# Design review: an antibody Fv against a gamma-butyrobetaine hydroxylase-like domain

The target is a gamma-butyrobetaine hydroxylase-like N-terminal domain-containing protein from Actinomycetota, possibly represented here by just one domain.

Target sequence: MSPSASERQPDVTDITIERATMELRLEFDDGLSGTIGLTELRLNCPCATCRAARQAGRAPWPTSNSQQTLELTDASLVGAWGLGITWNDGHATGIYPFASLHDWIRLGRPGFTPDSGLGN

Starting Fv, heavy and light chains: VH: QVQLVQSGAEVKKPGSSVKVSCKASGYDFERSSDSWVRQAPGQGLEYLGIIYYINGKTNYNEKFKGRVTITADKSTSTAYMELSSLRSEDTAVYYCARRERRIISDGEDTFVWGQGTMVTVSS VL: DVVMTQSPLSLPVTLGQPASISCRSSQSLVGSDGRIKLYWFQQRPGQSPRRLIYEGSNRDSGVPDRFSGSGSGTDFTLKISRVEAEDVGVYYCMQHLKATWTFGQGTKLEIK

Structure prediction before any mutation:
Amino acid sequence: MSPSASERQPDVTDITIERATMELRLEFDDGLSGTIGLTELRLNCPCATCRAARQAGRAPWPTSNSQQTLELTDASLVGAWGLGITWNDGHATGIYPFASLHDWIRLGRPGFTPDSGLGN
Amino acid sequence: QVQLVQSGAEVKKPGSSVKVSCKASGYDFERSSDSWVRQAPGQGLEYLGIIYYINGKTNYNEKFKGRVTITADKSTSTAYMELSSLRSEDTAVYYCARRERRIISDGEDTFVWGQGTMVTVSS
Amino acid sequence: DVVMTQSPLSLPVTLGQPASISCRSSQSLVGSDGRIKLYWFQQRPGQSPRRLIYEGSNRDSGVPDRFSGSGSGTDFTLKISRVEAEDVGVYYCMQHLKATWTFGQGTKLEIK
Repeated sequence: MSPSASERQPDVTDITIERATMELRLEFDDGLSGTIGLTELRLNCPCATCRAARQAGRAPWPTSNSQQTLELTDASLVGAWGLGITWNDGHATGIYPFASLHDWIRLGRPGFTPDSGLGN
Repeated sequence: QVQLVQSGAEVKKPGSSVKVSCKASGYDFERSSDSWVRQAPGQGLEYLGIIYYINGKTNYNEKFKGRVTITADKSTSTAYMELSSLRSEDTAVYYCARRERRIISDGEDTFVWGQGTMVTVSS
Repeated sequence: DVVMTQSPLSLPVTLGQPASISCRSSQSLVGSDGRIKLYWFQQRPGQSPRRLIYEGSNRDSGVPDRFSGSGSGTDFTLKISRVEAEDVGVYYCMQHLKATWTFGQGTKLEIK
């Protein structure tokens, strides 16, 4: 059974990165709003490399290079469903689904799809 | 700086529809939202609804749900508000208002209003 | 719906004197992000509204520093430290905690 067609999908209505506070701020069409720290975003990057690191008990950042201060260098929309972020460590493979960011704000901790297919 | 230019005044009969346009002079449409608010003569402000351009979704004041439709044309940076089944109490100035923010913006946004469009409903 | 109540509805003020406008909401306007979803607008005679204050206390760009917003929870105040002739108009508070905006009734500021 696949009930996903009948389930409500909250969508983002505003998205802002505030460098002064190191935060991603989000507003959604269901009235939920919140912030996520940029360091927490980097540590919980959903890309395959970062998922594998976390599964192995390793932090995906910092790497062994000399970079000590995390900075976001770019952010862009990926279709209508996600946010792509480029970091000053050269990492640019993370695309954060808005549904996952919604779960994150709602639960107060990183949220991902129920299958946790990010571990593949 | 964003400027919003609305379509001209309209005189309508009860039972008809009106469609008001709101054209923006800026290009950063994807992060914007356009809201519609009206003001009857000598009265306060009343919210009608909003469209979010990031996802194309709308939200309407329940009082007007079923009569108000908000749409947009991203290629022309133009939003539209259509109000149907007009009644004399719909006589008002209709405003669009735009909130715009860049993704990396340190939280500051712009919030500007159009000049207003007088809609008069009389038999 | 969140009900917004302003007082006074009419506010005659002598030039150069302070003015204070109160706004009360039927429920807390603190969002899930900890930000206050309360906004103040000014509408000069014959003009479109203009945002003065966002998120409770932040002045919008170009708003003179004689305007200040304060308050928390359900009780909010817009203050004008020294009223000038250009301040004549109607002032509205508005909530954006819910998707549907609601406005206060407006406060008409006049010079006596």

The target site consists mostly of strands. It takes in Asp11 through Arg19, part of the stretch from Arg25 to Thr35, and a region including Leu72, Leu77, Leu83 and the helical Phe98. Numbering is sequential along each chain, and binder residues are labelled heavy or light.

All structures and binding outcomes here are computed predictions, with no experimental measurement behind them. Each variant is built on and compared with the incumbent, the best design so far.

## 1. Light Glu55 to Gly

For light Glu55 to Gly, the predicted outcome is a loss of affinity. This CDR-L2 glutamate forms a salt bridge with target Arg25, and the variant cannot be placed reliably on the target. Losing the countercharge is a likely cause, though glycine may also loosen the loop. The starting design remains the incumbent.

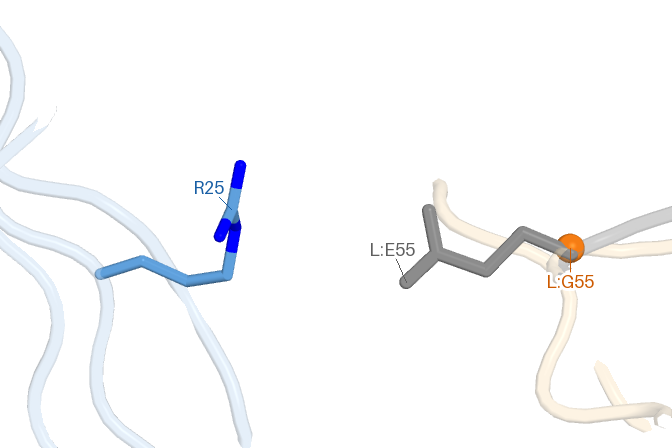
Light Glu55 to Gly beside target Arg25, with the old side chain gray, the new residue orange and the target blue. Throughout, dashed lines are the polar contacts of just the one model drawn; a bond that most other predictions lack is treated as absent in the text.

## 2. Light Ser32 to Gly

Light Ser32 to Gly is predicted to help binding. The CDR-L1 serine hydrogen-bonds to the backbone of target Ser33, whereas glycine bonds to that residue through its own backbone.

Next door, light Asp33 trades its hydrogen bonds with target Ser33 for packing and a salt bridge with target Arg25, while approaching the like-charged target Glu27. Glycine's backbone freedom may let the loop settle more comfortably. The mutation is carried forward.

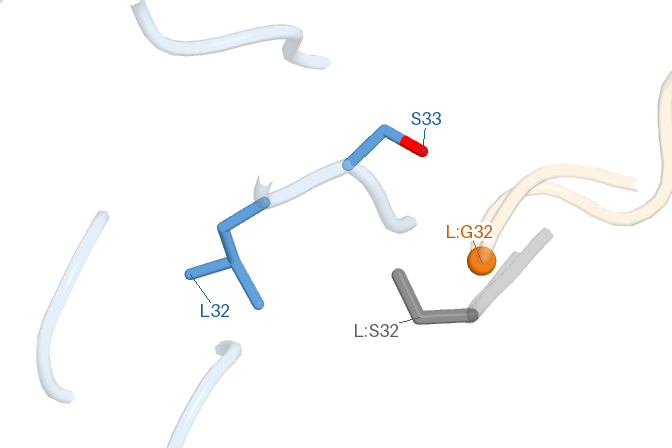
Light Ser32 to Gly beside target Leu32 and Ser33.

## 3. Heavy Arg99 to Glu and heavy Ser105 to Phe

With heavy Arg99 to Glu and heavy Ser105 to Phe, predicted recognition of the target is poorer. In the incumbent's CDR-H3, the arginine pairs with target Glu27 and the serine shares a backbone hydrogen bond with target Ile17.

No dependable complex emerges. Reversing the charge could repel the acid, and a phenyl ring could crowd the backbone pairing, but the effects cannot be separated. Both mutations are dropped.

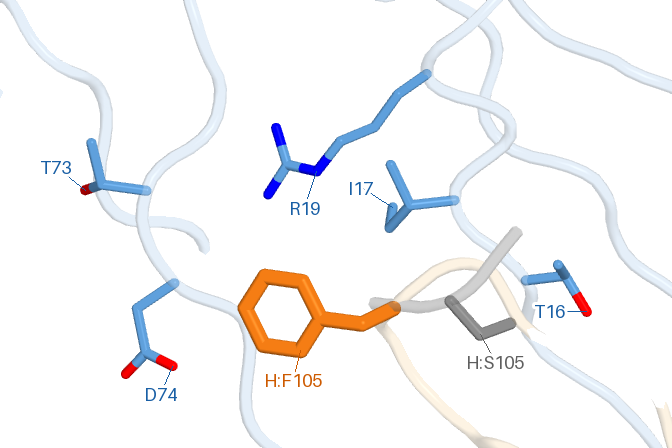
Heavy Ser105 to Phe near target Thr16, Ile17, Arg19 and Asp74.

## 4. Heavy Gly107 to Leu and light Arg35 to Ser

Heavy Gly107 to Leu with light Arg35 to Ser gives a large predicted loss of affinity. The CDR-H3 glycine only grazes target Thr16 and Glu18, while the CDR-L1 arginine bridges to target Glu18 and lies against target Arg25 despite their shared charge.

The variant's placement is uncertain. Serine cannot replace the salt bridge, and leucine may not fit where glycine does, so either could be responsible. The incumbent stands.

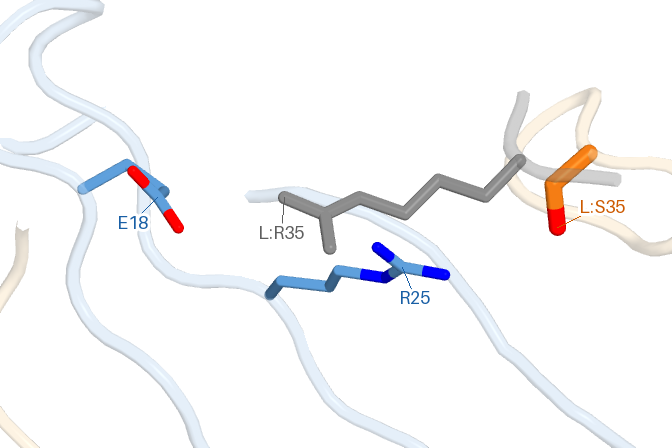
Light Arg35 to Ser beside target Glu18 and Arg25.

## 5. Heavy Ile103 to Pro

Heavy Ile103 to Pro hurts modelled binding. This CDR-H3 isoleucine rests against target Ile17, Ser76 and Leu77, and pairs backbone to backbone with the first. Proline lacks an amide hydrogen and restricts the chain, so it plausibly disrupts that pairing, although there is no trustworthy bound structure to confirm this. Isoleucine stays.

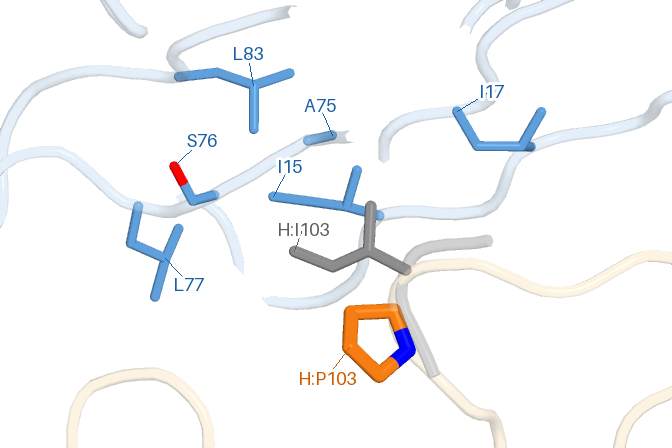
Heavy Ile103 to Pro among target Ile15, Ile17, Ser76 and Leu77.

## 6. Light Asp33 to Trp

In the light Asp33 to Trp variant, predicted recognition is far poorer. The CDR-L1 aspartate sits against target Ser33 and Gly34 and forms a salt bridge with target Arg25. The variant has no well-defined binding position. A bulky, neutral indole probably suits this polar spot badly, and the mutation is discarded.

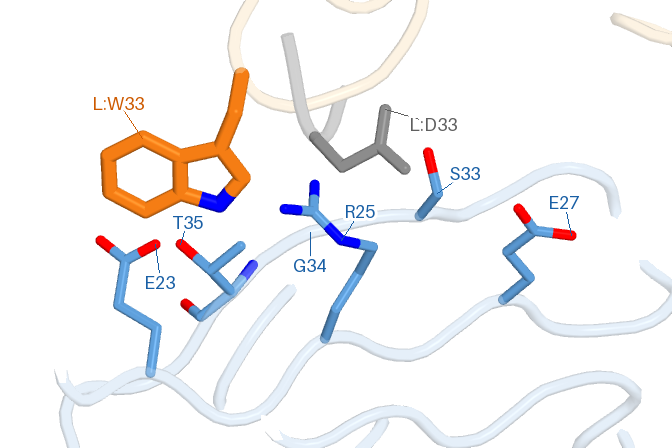
Light Asp33 to Trp, laid onto the earlier design's pose, near target Arg25, Glu27, Ser33 and Gly34.

## 7. Heavy Tyr52 to Phe and heavy Arg101 to Lys

For heavy Tyr52 to Phe with heavy Arg101 to Lys, the prediction is a gain of affinity. In CDR-H2, phenylalanine keeps the contact with target Thr13 without the hydroxyl. In CDR-H3, lysine keeps the salt bridge to target Asp14 and the hydrogen bond to target Thr16, while avoiding arginine's close approach to target Arg25.

Elsewhere, heavy Arg99 gains a bridge to target Asp14, heavy Ile104 reaches target Ile17, and light Asp33 regains its backbone pairing with target Ser33. Reduced repulsion is a reasonable explanation, but neither mutation is tested alone. Both are carried forward.

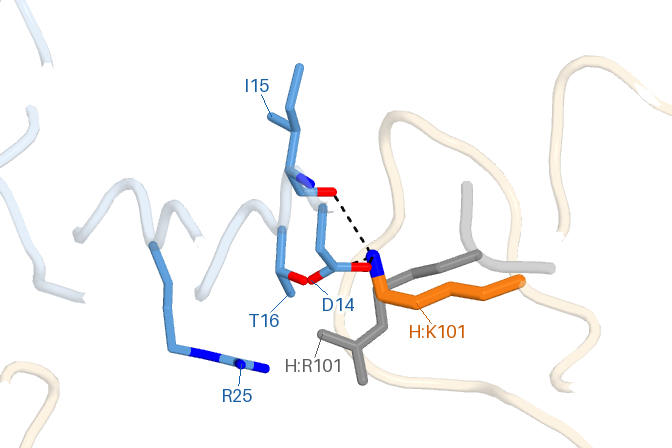
Heavy Arg101 to Lys near target Asp14, Ile15, Thr16 and Arg25.

## 8. Heavy Asn55 to Tyr and heavy Lys57 to Tyr

Heavy Asn55 to Tyr and heavy Lys57 to Tyr together hurt predicted binding severely. In the incumbent's CDR-H2, the asparagine hydrogen-bonds to the backbone of target Val12 and the lysine forms a salt bridge with target Asp11.

Both interactions disappear. The first tyrosine instead touches target Val12, Ala80 and Phe98, and the second touches target Asp11 and hydrogen-bonds to target Asp29. Heavy Ile54 also loses target Val12 and Ile15. The new contacts apparently cannot repay these losses, and neither mutation is kept.

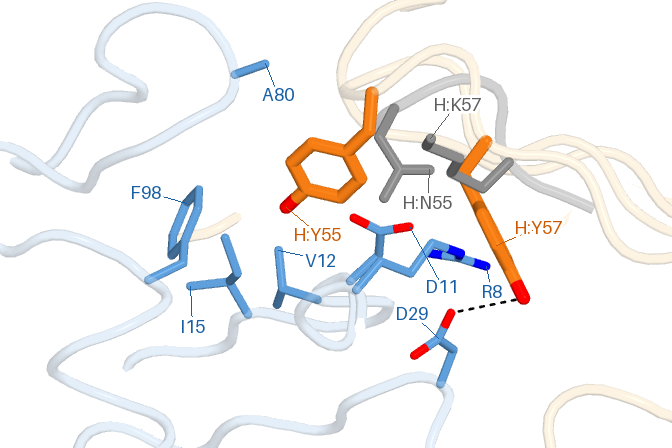
Heavy Asn55 to Tyr and heavy Lys57 to Tyr near target Asp11, Val12, Asp29, Ala80 and Phe98.

## 9. Heavy Ile103 to Leu

In the heavy Ile103 to Leu variant, predicted recognition is about the same. Isoleucine contacts target Leu77 in this incumbent. Leucine adds target Ile15, Ala75, Ser76 and Leu83, and makes the backbone bond to target Ile17.

Other contacts shift both ways, including loss of the hydrogen bond from heavy Lys101 to target Thr16. Taken with the proline result, this suggests either aliphatic residue serves as long as the backbone can pair. The incumbent keeps isoleucine.

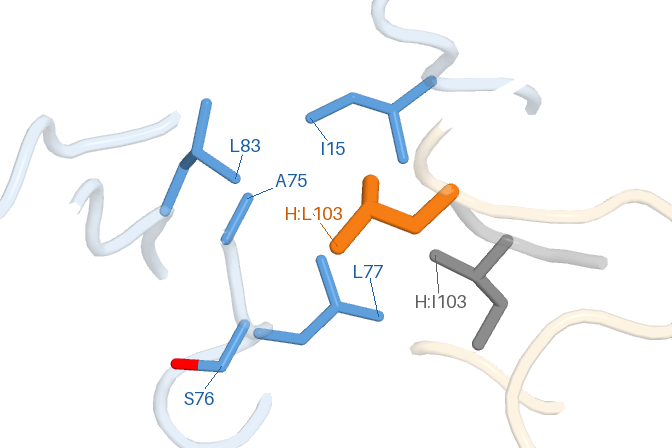
Heavy Ile103 to Leu among target Ile15, Ala75, Ser76, Leu77 and Leu83.

## 10. Heavy Arg31 to Ile

Heavy Arg31 to Ile brings a large predicted gain of affinity. The CDR-H1 arginine has no consistent partner on the target. Isoleucine settles against target Ile15, and heavy Ile54 picks up target Phe98.

A branched hydrocarbon probably extends the nonpolar patch around heavy Ile54, where an unpaired charge would be costly to bury. This variant becomes the incumbent.

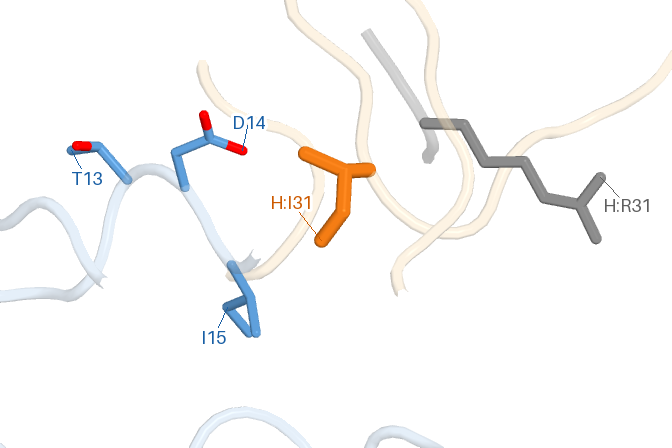
Heavy Arg31 to Ile beside target Thr13, Asp14 and Ile15.

## 11. Heavy Ile104 to Arg and light Arg35 to Lys

Heavy Ile104 to Arg with light Arg35 to Lys is expected to hurt binding. The CDR-H3 isoleucine lies among target Ile17, Arg19, Leu72, Asp74 and Ala75. Arginine retains packing only with target Asp74, bonds to the backbone of target Thr73, and brings its charge near target Arg19.

The light-chain lysine preserves the bridge to target Glu18. Suspicion therefore falls on the heavy mutation, though this pair cannot establish it. Both are dropped.

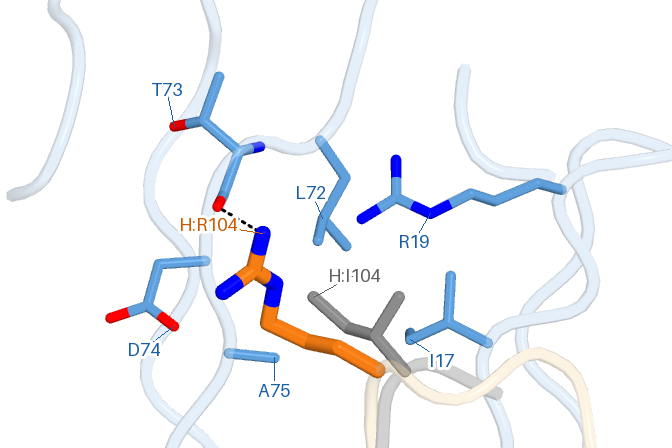
Heavy Ile104 to Arg among target Ile17, Arg19, Leu72, Thr73 and Asp74.

## 12. Heavy Arg99 to Tyr

With heavy Arg99 to Tyr, computed recognition remains essentially unchanged. Tyrosine replaces the salt bridge to target Asp14 with a hydrogen bond and packing, while heavy Asp106 gains a bridge to target Arg19. Positive charge therefore seems dispensable at this position. With no clear gain, arginine stays.

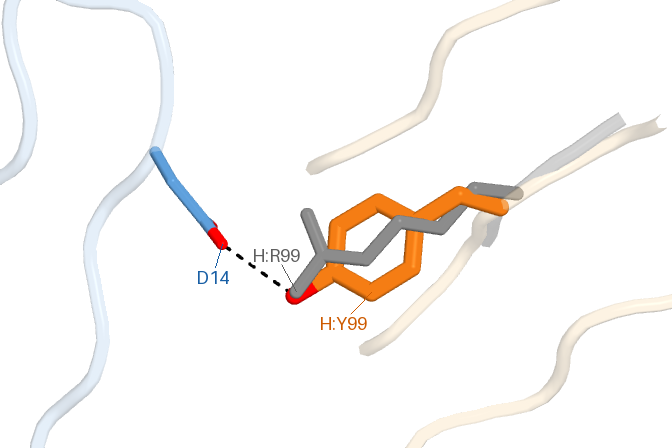
Heavy Arg99 to Tyr beside target Asp14.

## 13. Heavy Phe52 to Leu and light Lys37 to Leu

For heavy Phe52 to Leu with light Lys37 to Leu, no appreciable change in affinity is predicted. The heavy leucine maintains contact with target Thr13, while the light leucine, in CDR-L1, gives up a salt bridge to target Glu27. Light Arg35 switches from target Glu18 to Glu27, which may cushion that loss. The incumbent is unchanged.

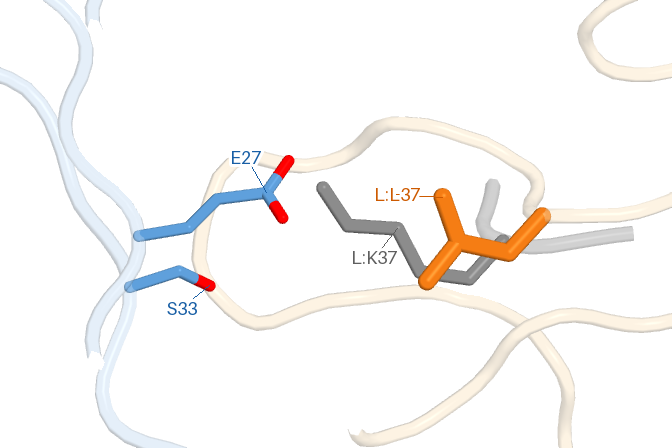
Light Lys37 to Leu near target Glu27 and Ser33.

## 14. Heavy Ile104 to Arg

Evaluated alone, heavy Ile104 to Arg hurts predicted binding. This time arginine keeps contact with target Ile17, Leu72 and Asp74, and again bonds to target Thr73 and approaches target Arg19. Heavy Ser105 loses its backbone bond to target Ile17.

As in variant 11, heavy Ile54 loses target Ile15. The arginine is enough to cause a decline, plausibly through repulsion and disturbed packing, and it is not kept.

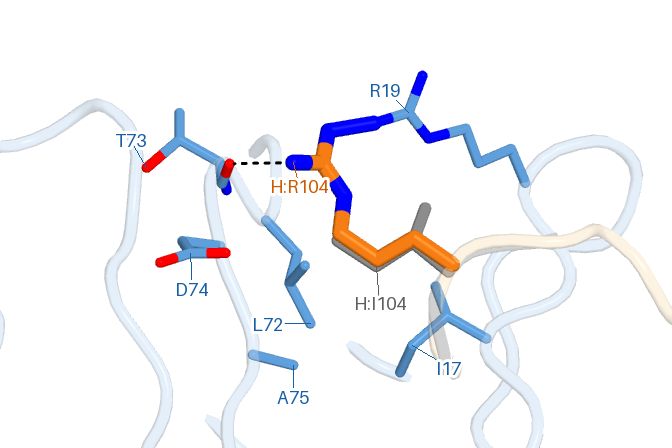
Heavy Ile104 to Arg near target Ile17, Arg19 and Leu72 through Ala75.

## 15. Heavy Lys101 to Pro

In the heavy Lys101 to Pro variant, predicted recognition is far poorer. Lysine bridges to target Asp14 and hydrogen-bonds to target Thr16 and the backbone of target Ile15. Proline merely touches target Asp14.

Heavy Ile54 also loses target Val12, Ile15 and Leu77, despite some new CDR-H2 contacts. Removing the amine and constraining CDR-H3 probably shifts the wider interface. Lysine stays.

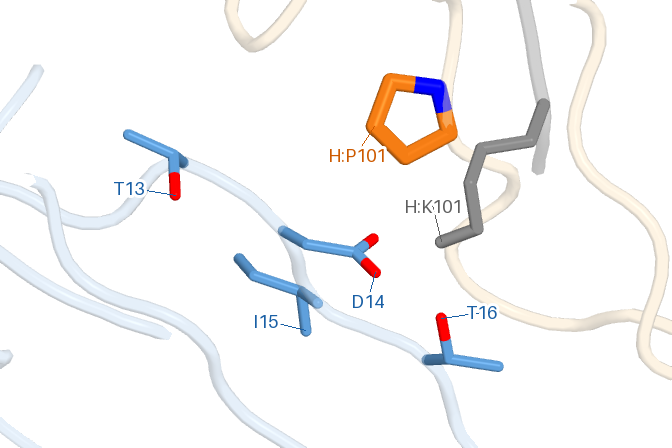
Heavy Lys101 to Pro beside target Thr13 through Thr16.

## The resulting design and what the target wants

The best design is variant 10, predicted to bind far better than the start. It carries light Ser32 to Gly, heavy Tyr52 to Phe, heavy Arg101 to Lys and heavy Arg31 to Ile.

Final Fv: VH: QVQLVQSGAEVKKPGSSVKVSCKASGYDFEISSDSWVRQAPGQGLEYLGIIFYINGKTNYNEKFKGRVTITADKSTSTAYMELSSLRSEDTAVYYCARREKRIISDGEDTFVWGQGTMVTVSS VL: DVVMTQSPLSLPVTLGQPASISCRSSQSLVGGDGRIKLYWFQQRPGQSPRRLIYEGSNRDSGVPDRFSGSGSGTDFTLKISRVEAEDVGVYYCMQHLKATWTFGQGTKLEIK

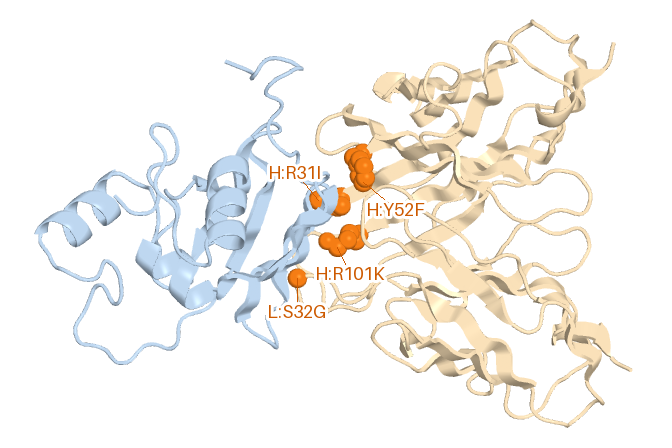
The final complex, with the target pale blue, the binder pale orange and side chains that differ from the start as orange spheres.

The predictions favor a CDR-H3 whose backbone pairs with target Ile17 through heavy positions 103 and 105. Around that pairing, they favor isoleucine or leucine at heavy 103, isoleucine at heavy 104, and lysine at heavy 101 facing target Asp14 and Thr16. Isoleucine at heavy 31, the clearest single gain, joins heavy Ile54 over target Ile15.

Around this core, the predictions favor polar partners: heavy Asn55 for the target Val12 backbone, heavy Lys57 for target Asp11, and probably a basic residue at light 35 for target Glu18. They also favor light Gly32, Asp33 and Glu55 on the side facing target Arg25 and Ser33. Heavy 99 tolerates tyrosine, and heavy 52 and light 37 tolerate leucine when changed together.

The changes to avoid are proline at heavy 101 or 103, arginine at heavy 104 beside target Arg19, tryptophan at light 33, glycine at light 55, and paired tyrosines at heavy 55 and 57.